# A nanobody against a Kosmotoga glutamine amidotransferase domain

This site asks a binder to cover aromatic side chains and a proline-rich loop while accommodating exposed backbone groups and nearby charges. The target is a glutamine amidotransferase type-2 domain-containing protein from Kosmotoga. Every structure and binding outcome described here is computed, not measured.

Target sequence: MCRMLAVKSETLTDPGLYFLALKRMAEKGLRSPHGDGFGFAYSTGNEYGVFKSLKHIWDYAPPFMEINLGIFHARKASPGYALNLHHVHPFVSEICPKTWLFAHNGTIHGIKTEGIIDSQYFFKIILEELMNNSPESALLEAAKKIENERKFSSLTCILSDLENIWVMKYCAEDTDKLHTLFYMEQEDVKIISSEPIDRYVDGGNIKNLRELNNREVIKI

Starting nanobody: QVQLVESGGGLVQAGGTLKLSCAASGSSLSSYGLAWYRQAPGKQRELVASIVTRRYNDYADSVKGRFTISKDNAENTLYLRMNSLKPEDTAVYYCKAELWLRFPILEYWGQGTQVTVSS

The predicted pose of the binder on its target:
């Protein structure tokens, strides 16, 4: 069970406040601490980057930069997986003509492929579905395939092509509060987060706060 | 490529004030994530304060309300103003500059300045 956050803005924005919100969420939030590494993927319209660390997210100061799109993930590794930088979210795939970013919160049981974790397996299925489907359909089809074949706690995830963000809440139980997501807005920034950010930072007025419904896919 | 030199530490009585400076050379601080850390004897280095945005800063719970981080881009210097100092604030204080680009983060540390707070 992990904590994750995504932001999208039409104008360049400073991600520092959102990084701070996730940092506090990971250190002191629900089922804390989430200290098995963290990652940050971003796009500025002209370029993208991915940063990963096995250190605790609270060991870092917030990044000082401007972005149009960002995905942050603070990991709590499932039992049985070694701590490995390669397994820190977000994951990236450069399949021509697109670059895809992916982050997942949940556990998928019965993955036996050496060298990859359950979230990388899930990403692989999504990428296969993207070959012939819209992102919304690809996410739902990948989730249905996994649901039919395996037990899982959550397939809740964030997907991006560097321009848009698609978000899916997909929990095994409708009452799951550990793998849910919230949508909210701050000025022109659209925000997805594991927990409402106003519990952790005072960055201004939050608007349109709502929890996603189970099995819901949204584009932001 | 940035070089950082802390100054302004010393011995101070409980309740006192100090202002730490971190002078940078070789590169402008305007491009870096900036923070102050401290390390007390026998303890791990801990984050004390960081610049989050142009208008928002973060502080460790133990120093909130007493310490203020700031920077001056024209002087290329990061500051930590420490008020109402307590013996528990005794530590070596370090400034850190982080360049968040594509993997990996480049981290630059100063040599540290000693702060000792007596009863």
């Amino acid at each position: 069970m992990c904590r994750m956050l995504a932001v999208k803005s039409e104008t360049l924005t400073d991600p520092g406040l959102y990084f701070l919100a996730l940092k506090r969420m990971a250190e002191k939030g629900l089922r804390s601490p989430h200290g098995d590494g963290f990652g940050f993927a971003y796009s500025t319209g002209n370029e993208y980057g991915v940063f990963k660390s096995l250190k605790h997210i609270w060991d870092y100061a917030p990044p000082f930069m401007e972005i149009n799109l960002g995905i942050f993930h603070a990991r709590k590794a499932s039992p049985g997986y070694a701590l490995n930088l390669h397994h820190v979210h977000p994951f990236v795939s450069e399949i021509c003509p697109k670059t895809w970013l992916f982050a997942h919160n949940g556990t998928i049981h019965g993955i036996k492929t050496e060298g990859i974790i359950d979230s990388q397996y899930f990403f692989k299925i999504i990428l296969e579905e993207l070959m012939n489907n819209s992102p919304e359909s690809a996410l739902l089809e990948a989730a249905k395939k996994i649901e039919n074949e395996r037990k899982f706690s959550s397939l809740t995830c964030i997907l991006s092509d560097l321009e848009n963000i698609w978000v899916m809440k997909y929990c095994a139980e409708d009452t799951d509060k550990l793998h849910t997501l919230f949508y909210m807005e701050q000025e022109d920034v659209k925000i997805i987060s594991s927990e409402p950010i106003d519990r952790y930072v005072d960055g201004g007025n939050i608007k349109n706060l709502r929890e996603l419904n189970n099995r819901e896919v949204i584009k932001i | 490529q940035v070089q950082l030199v802390e100054s302004g530490g010393g011995l101070v009585q409980a309740g006192g004030t100090l202002k730490l400076s971190c002078a940078a050379s070789g590169s402008s601080l305007s491009s870096y994530g900036l923070a102050w850390y401290r390390q007390a004897p026998g303890k791990q280095r801990e984050l004390v304060a960081s610049i989050v945005t142009r208008r928002y800063n973060d502080y460790a719970d133990s120093v909130k309300g007493r310490f203020t981080i700031s920077k001056d881009n024209a002087e290329n210097t990061l500051y930590l103003r420490m008020n109402s100092l307590k013996p528990e604030d005794t530590a070596v204080y370090y400034c850190k500059a982080e360049l968040w680009l594509r993997f990996p983060i480049l981290e630059y540390w100063g040599q540290g300045t000693q702060v000792t707070v007596s009863s």

Numbering is sequential along each chain, with no antibody scheme. All mutations are in the nanobody, and each mutant is compared with the parent, the best design so far.

## CDR1 and CDR3

The first mutant has asparagine in place of Ser31, which grazes target Phe64. Predicted binding is essentially unchanged, and the parent stays. Asn31 makes no steady contact, suggesting a peripheral position.

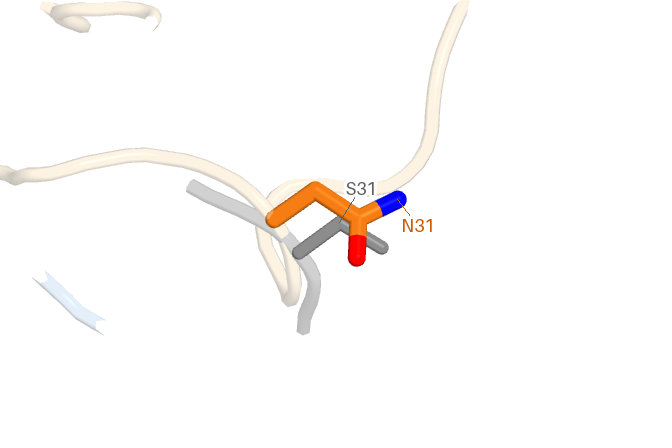
Asparagine in place of Ser31, with no target residue near enough to draw; close-ups show old side chains in gray, new ones in orange and target residues in blue. Each close-up shows one of several predicted models, with close polar atoms joined by dashes; the description keeps to bonds found in a majority of the models.

Alanine in place of Leu101 comes with glutamate in place of Pro104. The leucine brushes target Tyr42, while the proline has no steady partner. The modelled interaction gets much stronger, and this mutant becomes the parent. Both new residues touch the target only lightly, but Arg102 gains a backbone-to-backbone hydrogen bond with target Val50, Phe103 meets target Gly49, and Glu98 meets target Tyr60. CDR3 may settle better along the target strand, though neither mutation can be credited alone.

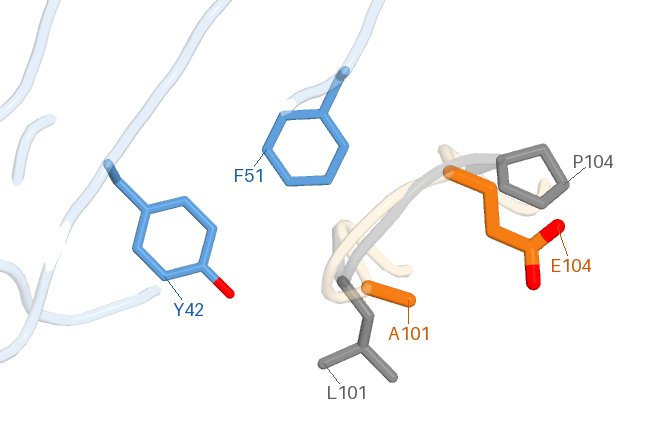
Alanine in place of Leu101 and glutamate in place of Pro104, with target Tyr42 and Phe51.

Next comes serine in place of Trp100, whose ring lies against target Phe19, Phe38, Phe40, Phe51, Pro62 and Pro63. The calculation disfavors this mutant. Serine only skims target Pro63, Phe64 and Met65, and Glu98 loses its hold on target Tyr60 and Ala61. A small polar side chain probably leaves the aromatic pocket unfilled.

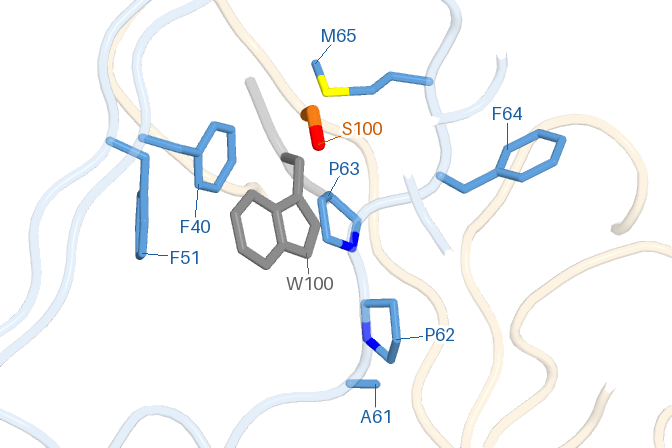
Serine in place of Trp100, with target Phe40, Phe51 and Ala61 through Met65.

Aspartate in place of Tyr32 is paired with proline in place of Ile105. The tyrosine grazes target Phe64, and the isoleucine rests on target Phe51 and Tyr60. The pair is predicted to impair binding severely and is dropped. Asp32 remains marginal, while Pro105 keeps Tyr60 but loses Phe51. Lost hydrophobic cover, a constrained backbone or the new charge could each contribute.

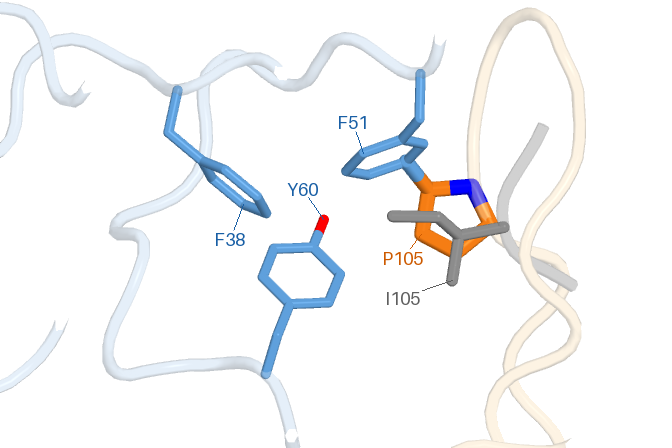
Proline in place of Ile105, with target Phe38, Phe51 and Tyr60.

Methionine in place of Tyr32 again alters that light contact with target Phe64. This mutation is predicted to strengthen binding and is carried forward. Met32 itself hardly touches the target, but Ile51 now reaches target Phe64 and Thr53 reaches target Asp14, while salt bridges to target Lys23 and Lys28 disappear. The benefit may be indirect, through a shift in how CDR2 sits.

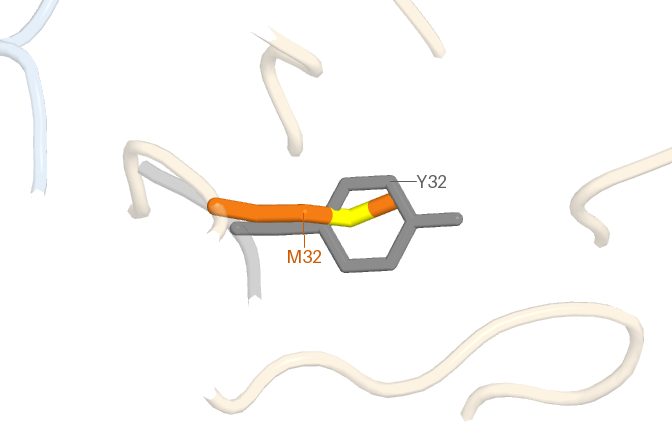
Methionine in place of Tyr32, with no target residue near enough to draw.

## CDR2

Methionine in place of Ile51 changes a side chain that leans on target Phe64. The modelled interaction gets weaker, so the parent stays. Met51 loses that contact and only brushes target Pro62, perhaps because a flexible chain holds the position less well.

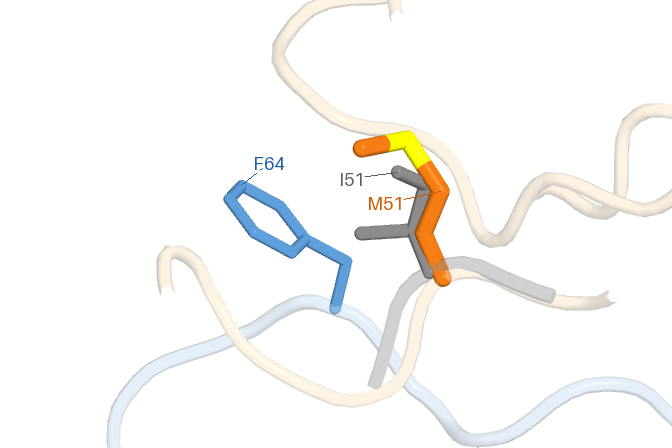
Methionine in place of Ile51, with target Phe64.

Leucine in place of Ile51 puts an isomer at the same Phe64 contact. This too is disfavored by the calculation. Leu51 likewise only grazes target Pro62. With size and hydrophobicity preserved, shape is the likely difference.

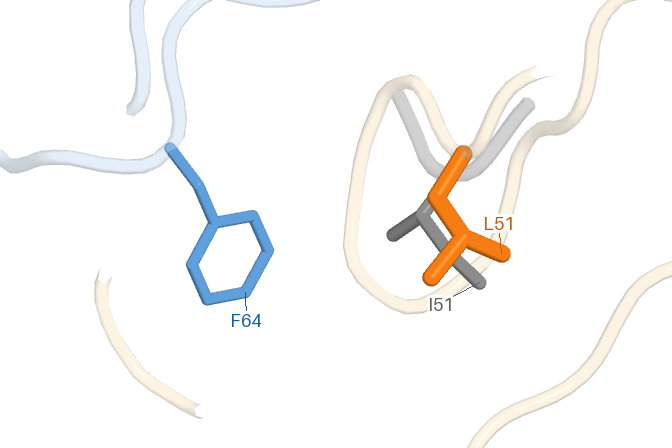
Leucine in place of Ile51, with target Phe64.

Valine in place of Thr53 exchanges a hydroxyl for a methyl beside target Asp14 and Gly16. It is predicted to weaken binding sharply and is not kept. Val53 retains only Asp14. Ile51 leaves target Phe64 and Phe103 leaves target Gly49, although the bridges to target Lys23 and Lys28 return. A hydroxyl plausibly suits the neighboring carboxylate better, but no specific hydrogen bond accounts for so large an effect.

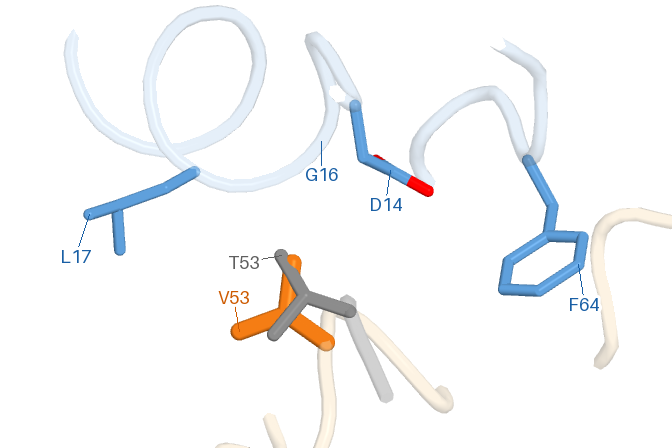
Valine in place of Thr53, with target Asp14, Gly16, Leu17 and Phe64.

Phenylalanine in place of Ile51 offers a ring at the contact with target Phe64. Predicted binding weakens, and isoleucine stays. The new ring merely brushes target Pro62, and Thr53 loses target Asp14 and Gly16, although Tyr56 gains contacts. All three replacements lack isoleucine's branch at the beta carbon, which may help position CDR2.

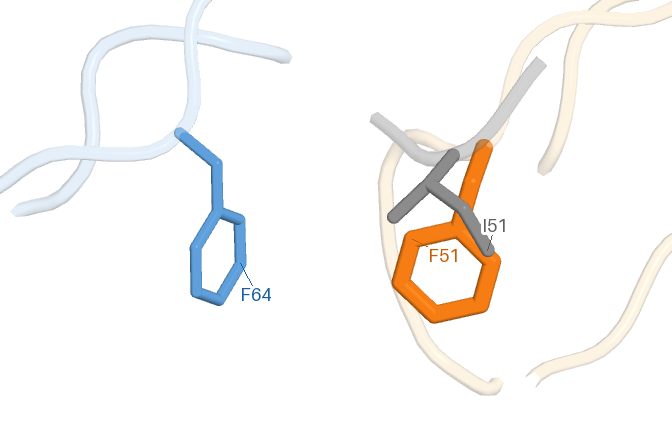
Phenylalanine in place of Ile51, with target Phe64.

## CDR3 and the target's proline-rich loop

Aspartate in place of Glu98 shortens a residue that lies against target Tyr60 and Ala61 and hydrogen-bonds to the Ala61 backbone. The calculation favors this mutant, which becomes the parent. Asp98 keeps the hydrogen bond but gives up the packing. Trp100 gains its own bond to that backbone, plus contacts with target Pro62 and Met65. The shorter acid seems to let the tryptophan seat more fully.

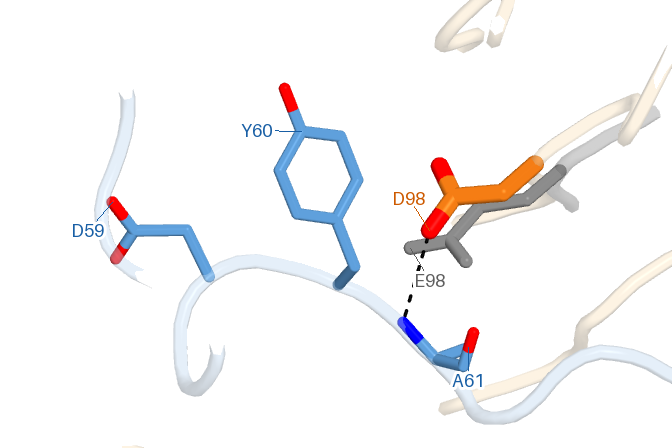
Aspartate in place of Glu98, with target Asp59, Tyr60 and Ala61.

Tyrosine in place of Trp100 puts a smaller ring where the indole fills the aromatic pocket and bonds to target Ala61. The modelled interaction holds about level, and tryptophan is retained. Tyr100 keeps the hydrogen bond and target Phe51, Pro62 and Pro63, but loses Phe19, Phe38, Phe40 and Met65. Given the serine result, an aromatic ring able to donate a hydrogen bond may be enough.

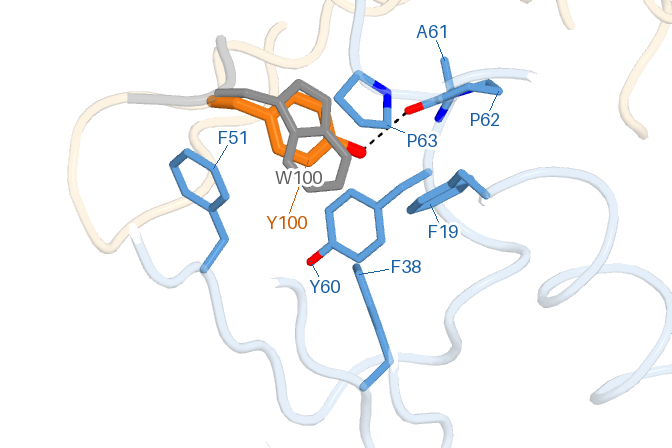
Tyrosine in place of Trp100, with target Phe19, Phe38, Phe51 and Tyr60 through Pro63.

## The CDR1 and CDR2 flanks

Asparagine in place of Ser31 is tried on the current parent, where serine still grazes target Phe64. The calculation is again indifferent, and serine stays. Asn31 makes the same faint contact, as expected of a peripheral residue.

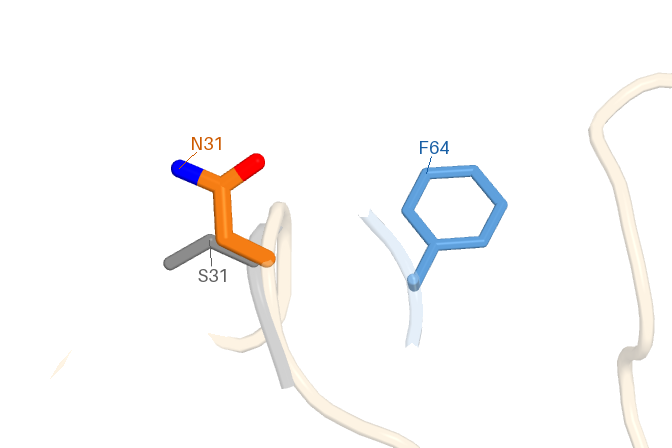
Asparagine in place of Ser31, with target Phe64.

Valine in place of Tyr56 accompanies serine in place of Asp58. The tyrosine touches target Leu17, while the aspartate touches target Leu20 and forms a salt bridge with target Arg24. Predicted binding barely moves, so the parent stands. Val56 has no steady partner, and Ser58 hydrogen-bonds to Arg24. These helix contacts may be exposed enough to contribute little.

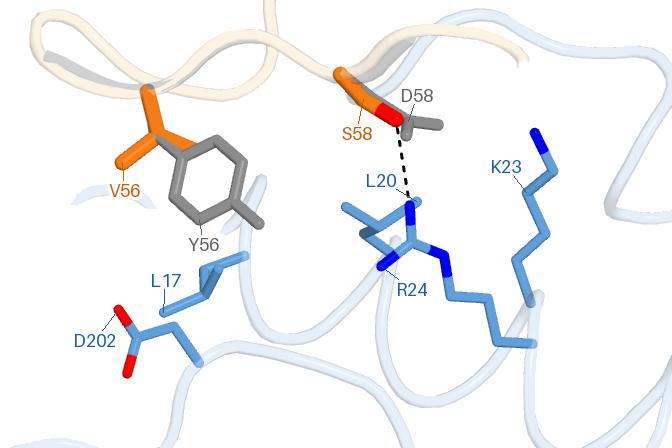
Valine in place of Tyr56 and serine in place of Asp58, with target Leu17, Leu20, Lys23, Arg24 and Asp202.

## CDR3 along the target's loop and strand

One mutant combines glutamate in place of Asp98 with glutamate in place of Ala101. The aspartate bonds to the target Ala61 backbone, and the alanine skims target Phe51. Together they are predicted to impair binding, and neither is kept. Glu98 keeps the bond and regains its earlier packing, while Trp100 loses its Ala61 bond and Pro62 contact. This fits the earlier preference for aspartate, though Glu101, still barely touching Phe51, may share responsibility.

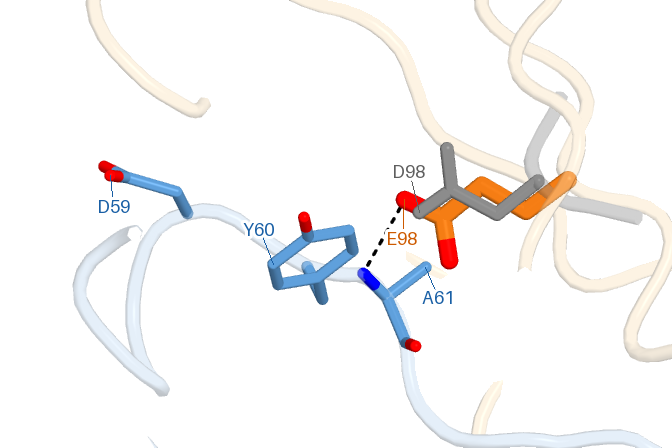
Glutamate in place of Asp98, with target Asp59, Tyr60 and Ala61.

Aspartate in place of Arg102 reverses the charge of a residue that hydrogen-bonds to the backbones of target Tyr48 and Val50. The modelled interaction is about as strong as before, and the parent stays. Asp102 loses both bonds and only brushes target Phe51, while Arg54 gains a backbone hydrogen bond with target Asp14. The contacts do not readily explain this tolerance.

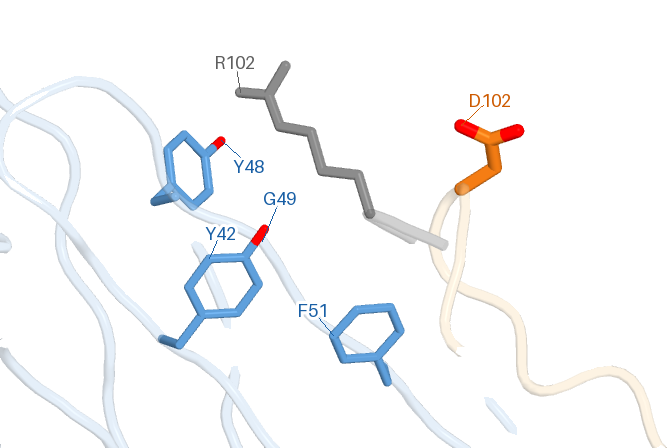
Aspartate in place of Arg102, with target Tyr42, Tyr48, Gly49 and Phe51.

## What the target wants

The best design carries Met32, Asp98, Ala101 and Glu104. It is predicted to bind far more strongly than the starting nanobody, with a confidently modelled interface.

Final nanobody: QVQLVESGGGLVQAGGTLKLSCAASGSSLSSMGLAWYRQAPGKQRELVASIVTRRYNDYADSVKGRFTISKDNAENTLYLRMNSLKPEDTAVYYCKADLWARFEILEYWGQGTQVTVSS

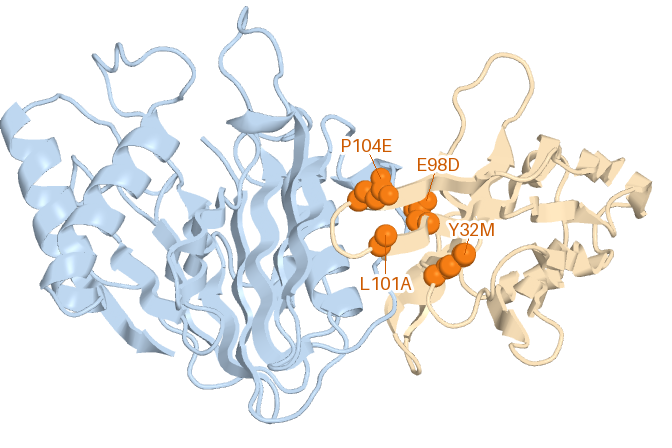
The final complex, with the target pale blue, the nanobody pale orange and side chains that differ from the start as orange spheres.

In CDR3, the predictions favor tryptophan or tyrosine at position 100 for the target's aromatic pocket, with a short acid at 98 bonding to the target Ala61 backbone. Ile105 covers target Phe38, Phe51 and Tyr60, and Ala101 and Glu104 are favored as a pair. In CDR2, the calculations prefer beta-branched isoleucine at 51 against target Phe64 and polar threonine at 53 beside target Asp14, apparently helped by methionine at 32 in CDR1.

Positions 31 and 102, and 56 with 58, tolerate the changes tried. The predictions argue against serine at 100, valine at 53, and methionine, leucine or phenylalanine at 51. They also disfavor aspartate at 32 combined with proline at 105, and glutamates at both 98 and 101.